# Side chains at the interface of a toxin minibinder

Our target is a type II toxin-antitoxin system RelE/ParE family toxin from Streptosporangiales.

Here is the target: MVYIINRMFEIEMEPEVVTWLDTLTFAQYQRVMRNVDDYLVDRGDMLDGDHTKALRDGVRELRFHLEDTAWRITYWLPTGPGRLIVLLTVFQKVRNDAQPRDVERAANARRVCETSHTGPADHVYERSE

And here is the starting minibinder: MSKSEVLALLPELLFKKLGGKSSEEPVDGGFFAQLYLAVRKFGDDIDEIVKRLKERHPELFRRFLEKLGMSEEEFRRKLREVIEEVRSR

Co-folded model of the target and the binder:
């Protein structure tokens, strides 16, 4: 049995995130995946800090920069067996004030994703193992 | 080589062996992300890695192979070469 210090989160991605990753140069891709690996795969259930923050409605955000541009990937942690994180949306952080359209879009994406998880053939949380 | 150094090297070697494009053009980042995560989880277990890609990301895997004209057998061979190279460093 794996002890808690070695338990990694599985990462699933909504199509928006996959499509966005396809737009990146290799250097940008590496930076994103370093952040996903360090702060979600290894630490997905850690407290908020400089790199992750709770938003609303169970949605969280991962924070990072690509060159001089601030970016956010939103995500949530489905309840159930296993350790799973689902990446929902991605957006640029362009100002310090709230970006309510981006937050609402992420909340809507989570609601749609969660509906898929609760069906009789909910394969997503079965894959979190 | 430390585990941290191995993990830093893996994305570069995956790209060099399987991607082949210049660093200034967009890469197949979605596929490479899924591949990296599968290697991170399963280590050198090529069968489990490929099984994960086929079960959870079949369209992404199919498009990647089709784009490169690569068979699954060839993909397995190149992936093994990457993992072996990472281990040798």

Every structure and binding outcome we discuss is a computational prediction, not a measurement.

## Trial 1: L to R at position 37

We compare each substitution with the reference, the best design so far. Leucine 37, in the binder's second helix, rests against target I11 and M33. Arginine here is likely detrimental to binding, so we keep leucine. It hydrogen-bonds to the I11 backbone but loses M33, and binder R56 loses its salt bridge to target E10. Positive charge probably suits this nonpolar patch poorly.

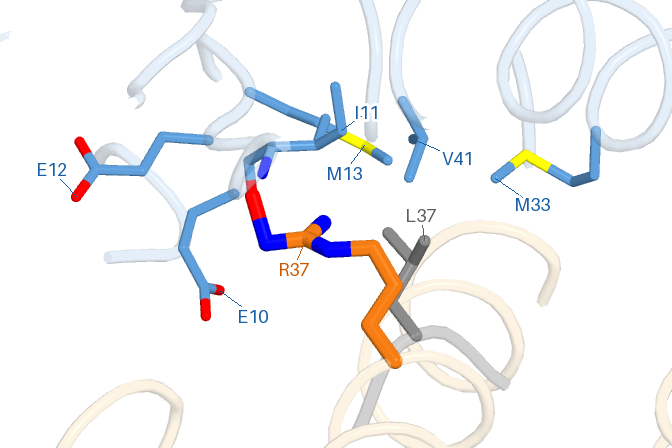
L to R at position 37, with the old side chain gray, the new one orange, and target residues including I11 and M33 blue. Only one of the repeated predictions is pictured each time, with dashes for its possible hydrogen bonds; the text follows the consensus of the predictions, so the two can differ.

## Trial 2: Y to S at position 36

Next door, binder Y36 lies against target D37 and hydrogen-bonds to it. In the serine variant, predicted recognition of the target is poorer, and tyrosine stays. Serine only grazes target Y29 and seems too short to deliver its hydroxyl to D37.

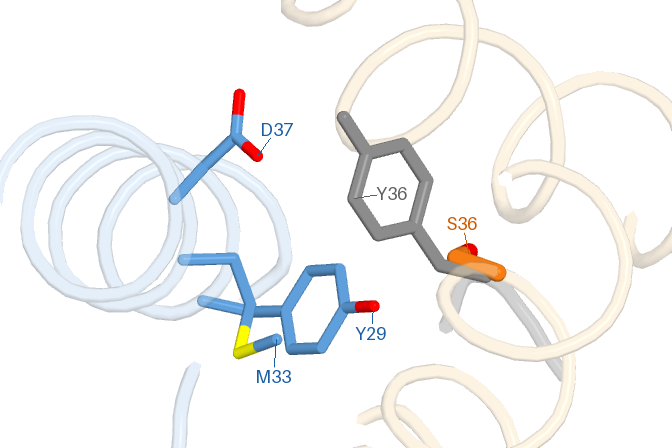
Y to S at position 36, with target Y29, M33 and D37.

## Trial 3: L to I at position 60

In the binder's fourth helix, L60 contacts target V18. The isoleucine variant is expected to associate about as readily as the reference, which we retain. Isoleucine scarcely reaches V18, suggesting that close packing here matters little.

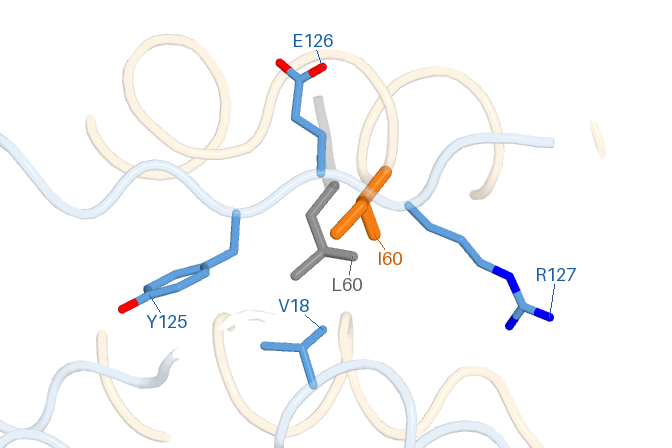
L to I at position 60, with target V18 and Y125.

## Trial 4: L to K at position 37

We return to the leucine that meets target I11 and M33. Lysine is likely very detrimental to binding, and we set it aside. The prediction yields no reliable arrangement of the complex, so we have no contacts to interpret. As with arginine, we can suspect the cost of burying positive charge.

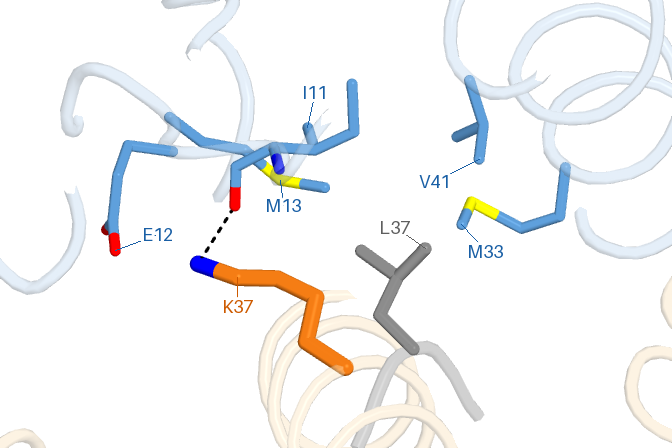
L to K at position 37, with target I11, M13 and M33.

## Trial 5: A to D at position 8

In the binder's first helix, A8 only brushes target Q30 and R34. With aspartate, predicted recognition is better, and this variant becomes the reference. D8 forms a salt bridge with R34. Nearby, binder K3 gains salt bridges to target D38 and D42, and binder L7 meets target D37. Complementary charges plausibly settle this helix against the target.

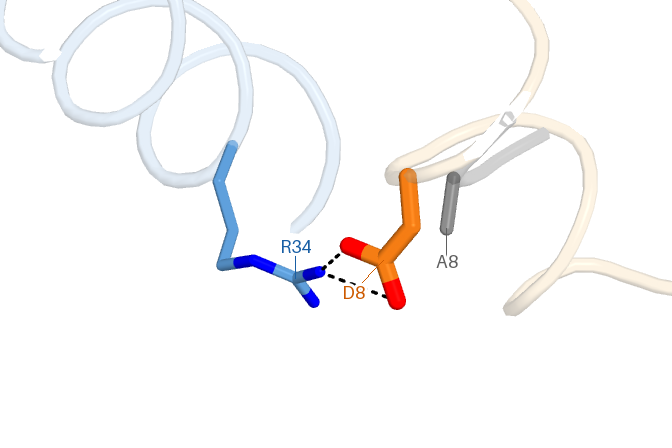
A to D at position 8, with target R34.

## Trial 6: P to K at position 26

Binder P26 sits in the loop before the second helix, touching target T23. The lysine variant is predicted to associate more readily than the reference, so we carry K26 forward with D8. Lysine still touches T23. Elsewhere, binder K3, L7 and E12 gain packing, while L37 and L60 lose some. Removing proline may let the loop relax, but the local contacts do not explain the gain.

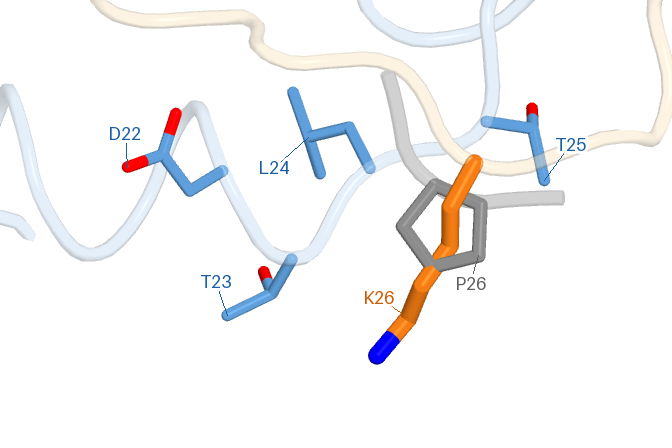
P to K at position 26, with target D22 through T25.

## Trial 7: F to Y at position 15

From the first helix, binder F15 leans on target F26. Relative to the reference, tyrosine is likely harmful to binding, and we keep phenylalanine. The F26 contact survives, but binder K3 and L7 lose packing, and binder E12 loses its hydrogen bond to target Q30. Accommodating the hydroxyl may nudge the helix.

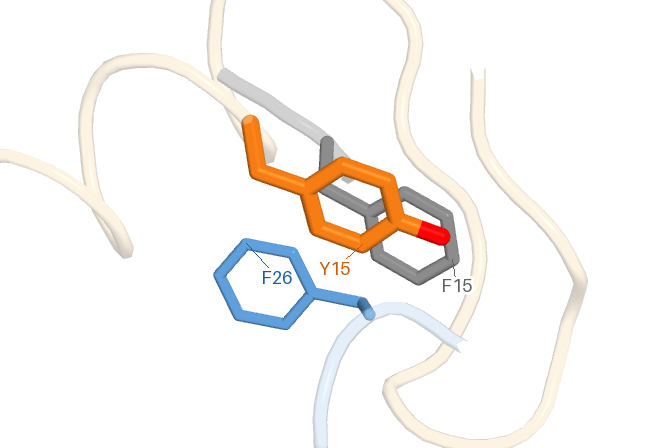
F to Y at position 15, with target F26.

## Trial 8: Y to W at position 36

In the current reference, binder Y36 contacts target M33 and D37, hydrogen-bonding to the latter. With tryptophan, modelled recognition is poorer, so tyrosine remains. The larger ring instead rests against target Y29 and hydrogen-bonds there. Serine and tryptophan both give up D37, which suggests that this pairing matters.

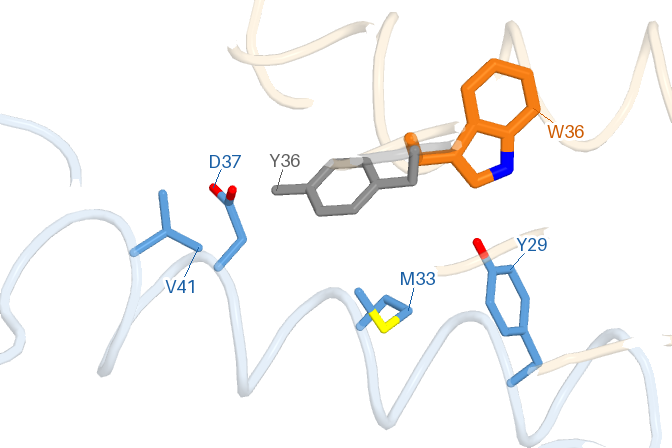
Y to W at position 36, with target Y29, M33 and D37.

## Trial 9: F to V at position 15

Now a small, branched side chain replaces the binder ring beside target F26. This variant is expected to associate less readily than the reference, and we leave it behind. Valine still reaches F26, but binder F32 no longer does, and hydrogen bonds to target A27 and Q30 disappear. Together with tyrosine, this points to a preference for phenylalanine's particular shape.

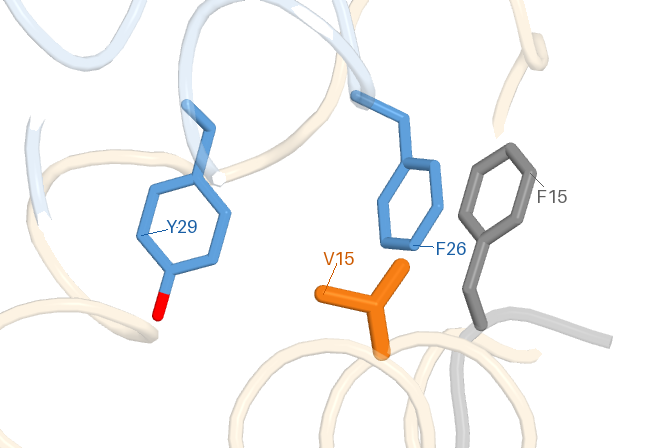
F to V at position 15, with target F26 and Y29.

## Trial 10: R to H at position 40

Binder R40, in the second helix, touches target M8 and forms salt bridges with target D37 and D42. Histidine is likely unfavorable for binding, so arginine stays. It keeps M8 and hydrogen-bonds to D37, but the salt bridges are gone. A shorter, mostly neutral side chain presumably serves this acidic patch less well.

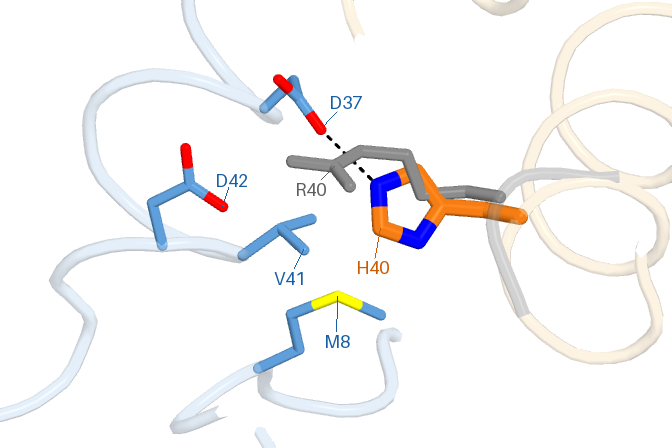
R to H at position 40, with target M8, D37 and D42.

## Trial 11: A to G at position 33

On the same helix, binder A33 nestles against target M13 and M33. In the glycine variant, computed recognition is poorer, and we retain alanine. Glycine offers only a backbone hydrogen bond to target Y29. Losing the methyl group probably leaves a gap and may also loosen the helix.

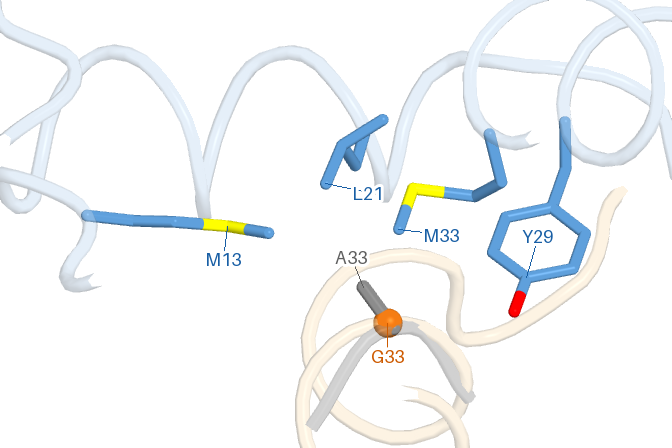
A to G at position 33, with target M13, Y29 and M33.

## Trial 12: L to S at position 37

In this reference, binder L37 contacts just target I11. The serine variant is predicted to associate about as readily, so the reference stands. Serine hardly reaches I11, while binder L60 regains target V18. Leucine's bulk appears dispensable here.

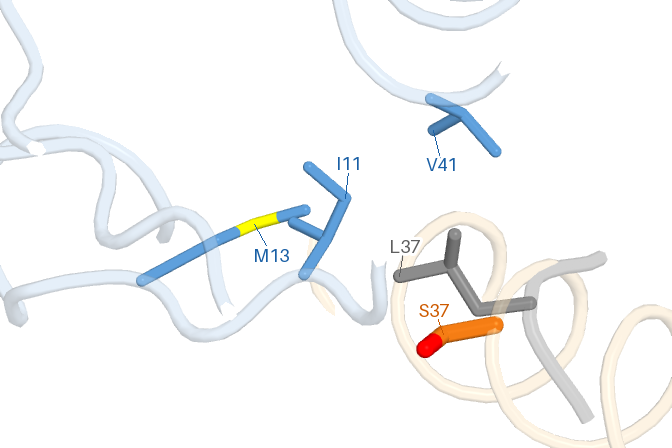
L to S at position 37, with target I11, M13 and V41.

## Trial 13: L to F at position 37

What about an aromatic ring in place of that leucine beside target I11? Phenylalanine is likely neutral for binding, and we do not adopt it. It spreads across target I11, M13, M33, V36 and V41, so broader contact need not help. Tolerance of both small and large residues implicates charge in the arginine and lysine results, although those trials use an earlier reference.

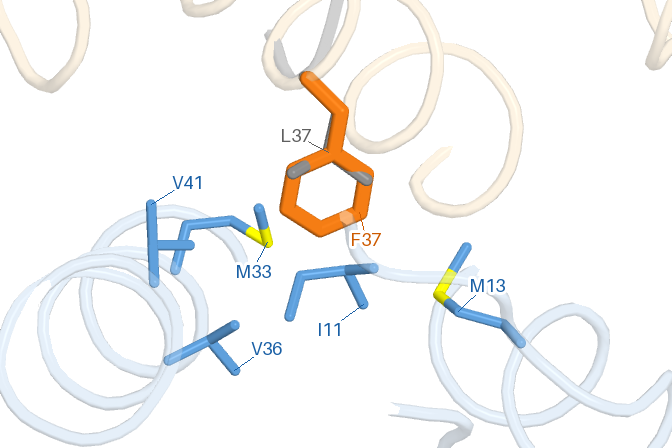
L to F at position 37, with target I11, M13, M33, V36 and V41.

## Trial 14: L to Q at position 7

Binder L7, in the first helix, lies across target M33, R34 and D37. With glutamine, predicted recognition is poorer, and leucine stays. Glutamine hydrogen-bonds to target R34, D37 and D38 but loses M33, while binder K3 and E12 also lose contacts. The new bonds may not repay the cost of stripping water from the amide.

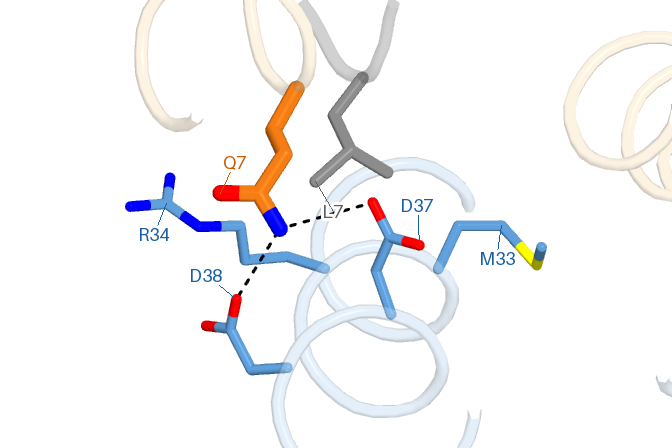
L to Q at position 7, with target M33, R34, D37 and D38.

## Trial 15: Q to I at position 34

In the second helix, binder Q34 makes only glancing contact with target M13. The isoleucine variant is expected to associate less readily, so we keep the reference. Isoleucine does settle against M13, but binder K3 loses its salt bridge to target D38, and both K3 and L7 lose packing. The local gain may come at the first helix's expense.

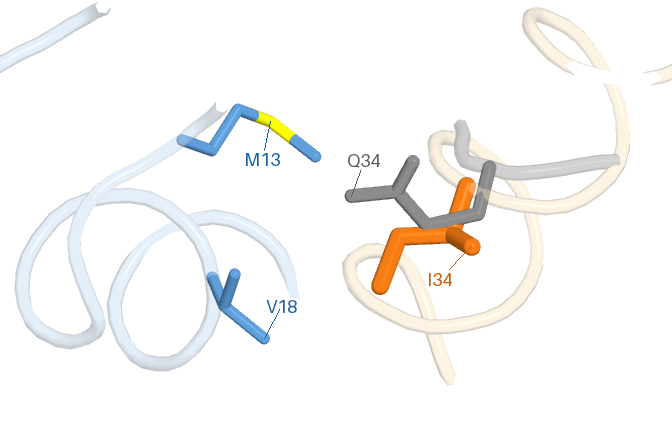
Q to I at position 34, with target M13 and V18.

## Trial 16: E to R at position 24

Here we reverse a charge in the binder's loop, where E24 skims target T25. The substitution is likely neutral for binding and is not carried forward. Arginine touches T25 just as lightly, so either side chain probably faces mostly solvent.

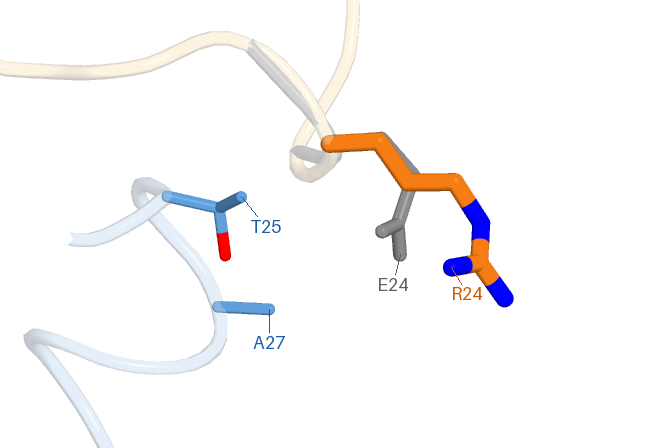
E to R at position 24, with target T25 and A27.

## Trial 17: L to I at position 7

We revisit the binder leucine spanning target M33, R34 and D37. In the isoleucine variant, predicted recognition is intact, and the reference is unchanged. Isoleucine keeps R34 and D37 but, like glutamine, loses M33. Nonpolar character therefore seems more important than that particular contact.

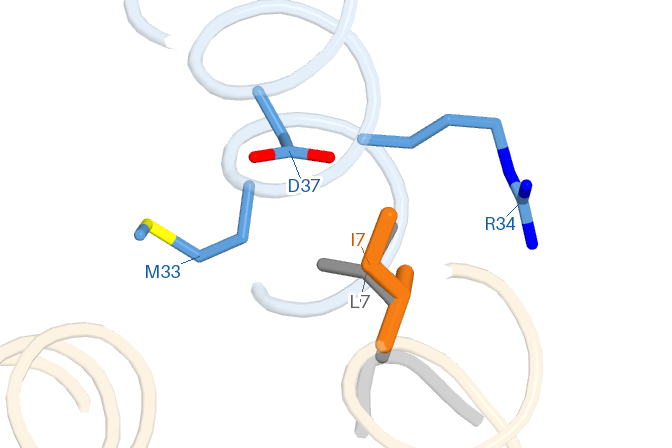
L to I at position 7, with target M33, R34 and D37.

## Trial 18: F to D at position 32

Binder F32, in the second helix, sits against target F26 and Y29, with its backbone hydrogen-bonded to Y29. The aspartate variant is predicted to associate far less readily, and we keep phenylalanine. Aspartate finds no stable partner, the binder shifts, and its K3, L7 and D8 lose contacts. The aromatic cluster probably helps position the whole binder.

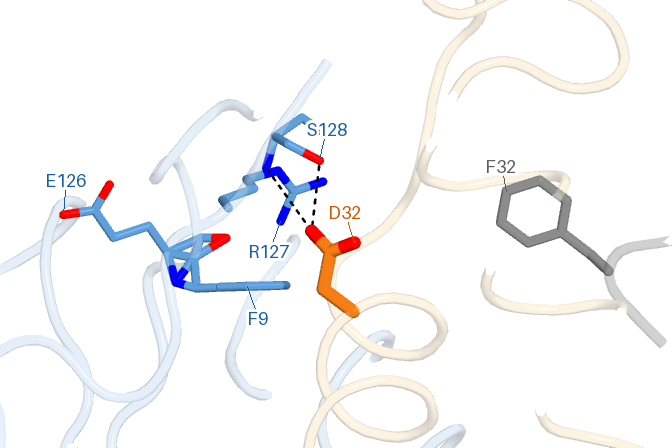
F to D at position 32, with the reference binder overlaid on the variant's pose, and target F9, E126, R127 and S128.

## What this target wants

The best design combines A to D at position 8 with P to K at position 26. It is predicted to bind far better than the start, with a confidently modelled interface.

Here is its sequence: MSKSEVLDLLPELLFKKLGGKSSEEKVDGGFFAQLYLAVRKFGDDIDEIVKRLKERHPELFRRFLEKLGMSEEEFRRKLREVIEEVRSR

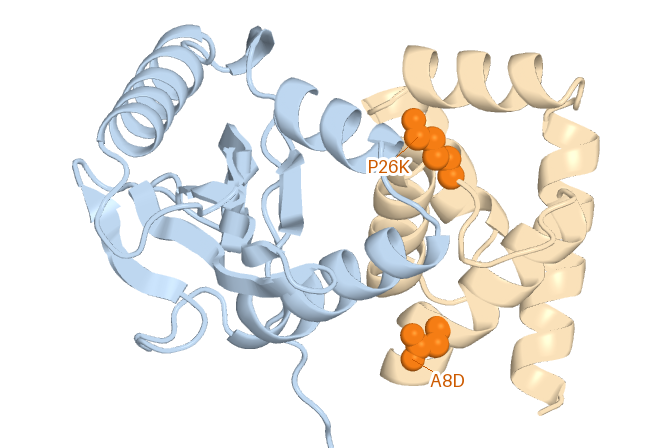
The final complex, with the target pale blue, the binder pale orange, and binder D8 and K26 as orange spheres.

The predictions favor a closely fitted nonpolar center. That means phenylalanines at binder positions 15 and 32 against target F26, alanine at 33 against target M13 and M33, and leucine or isoleucine at 7. Tyrosine at 36 adds a hydrogen bond to target D37.

Around that center, they favor complementary charges: binder D8 opposite target R34, and binder R40 opposite target D37 and D42. Lysine is preferred over proline at binder position 26. The modelled interface also includes backbone hydrogen bonds from that loop and salt bridges from binder K3, K41, R52 and R56, though no trial tests these directly.

Binder positions 24 and 60 tolerate the substitutions tried, and 37 accepts uncharged residues of quite different sizes. The predictions argue against positive charge at 37, aspartate at 32, and histidine at 40. They also disfavor gaining local contacts while disturbing others, as with glutamine at 7 or isoleucine at 34.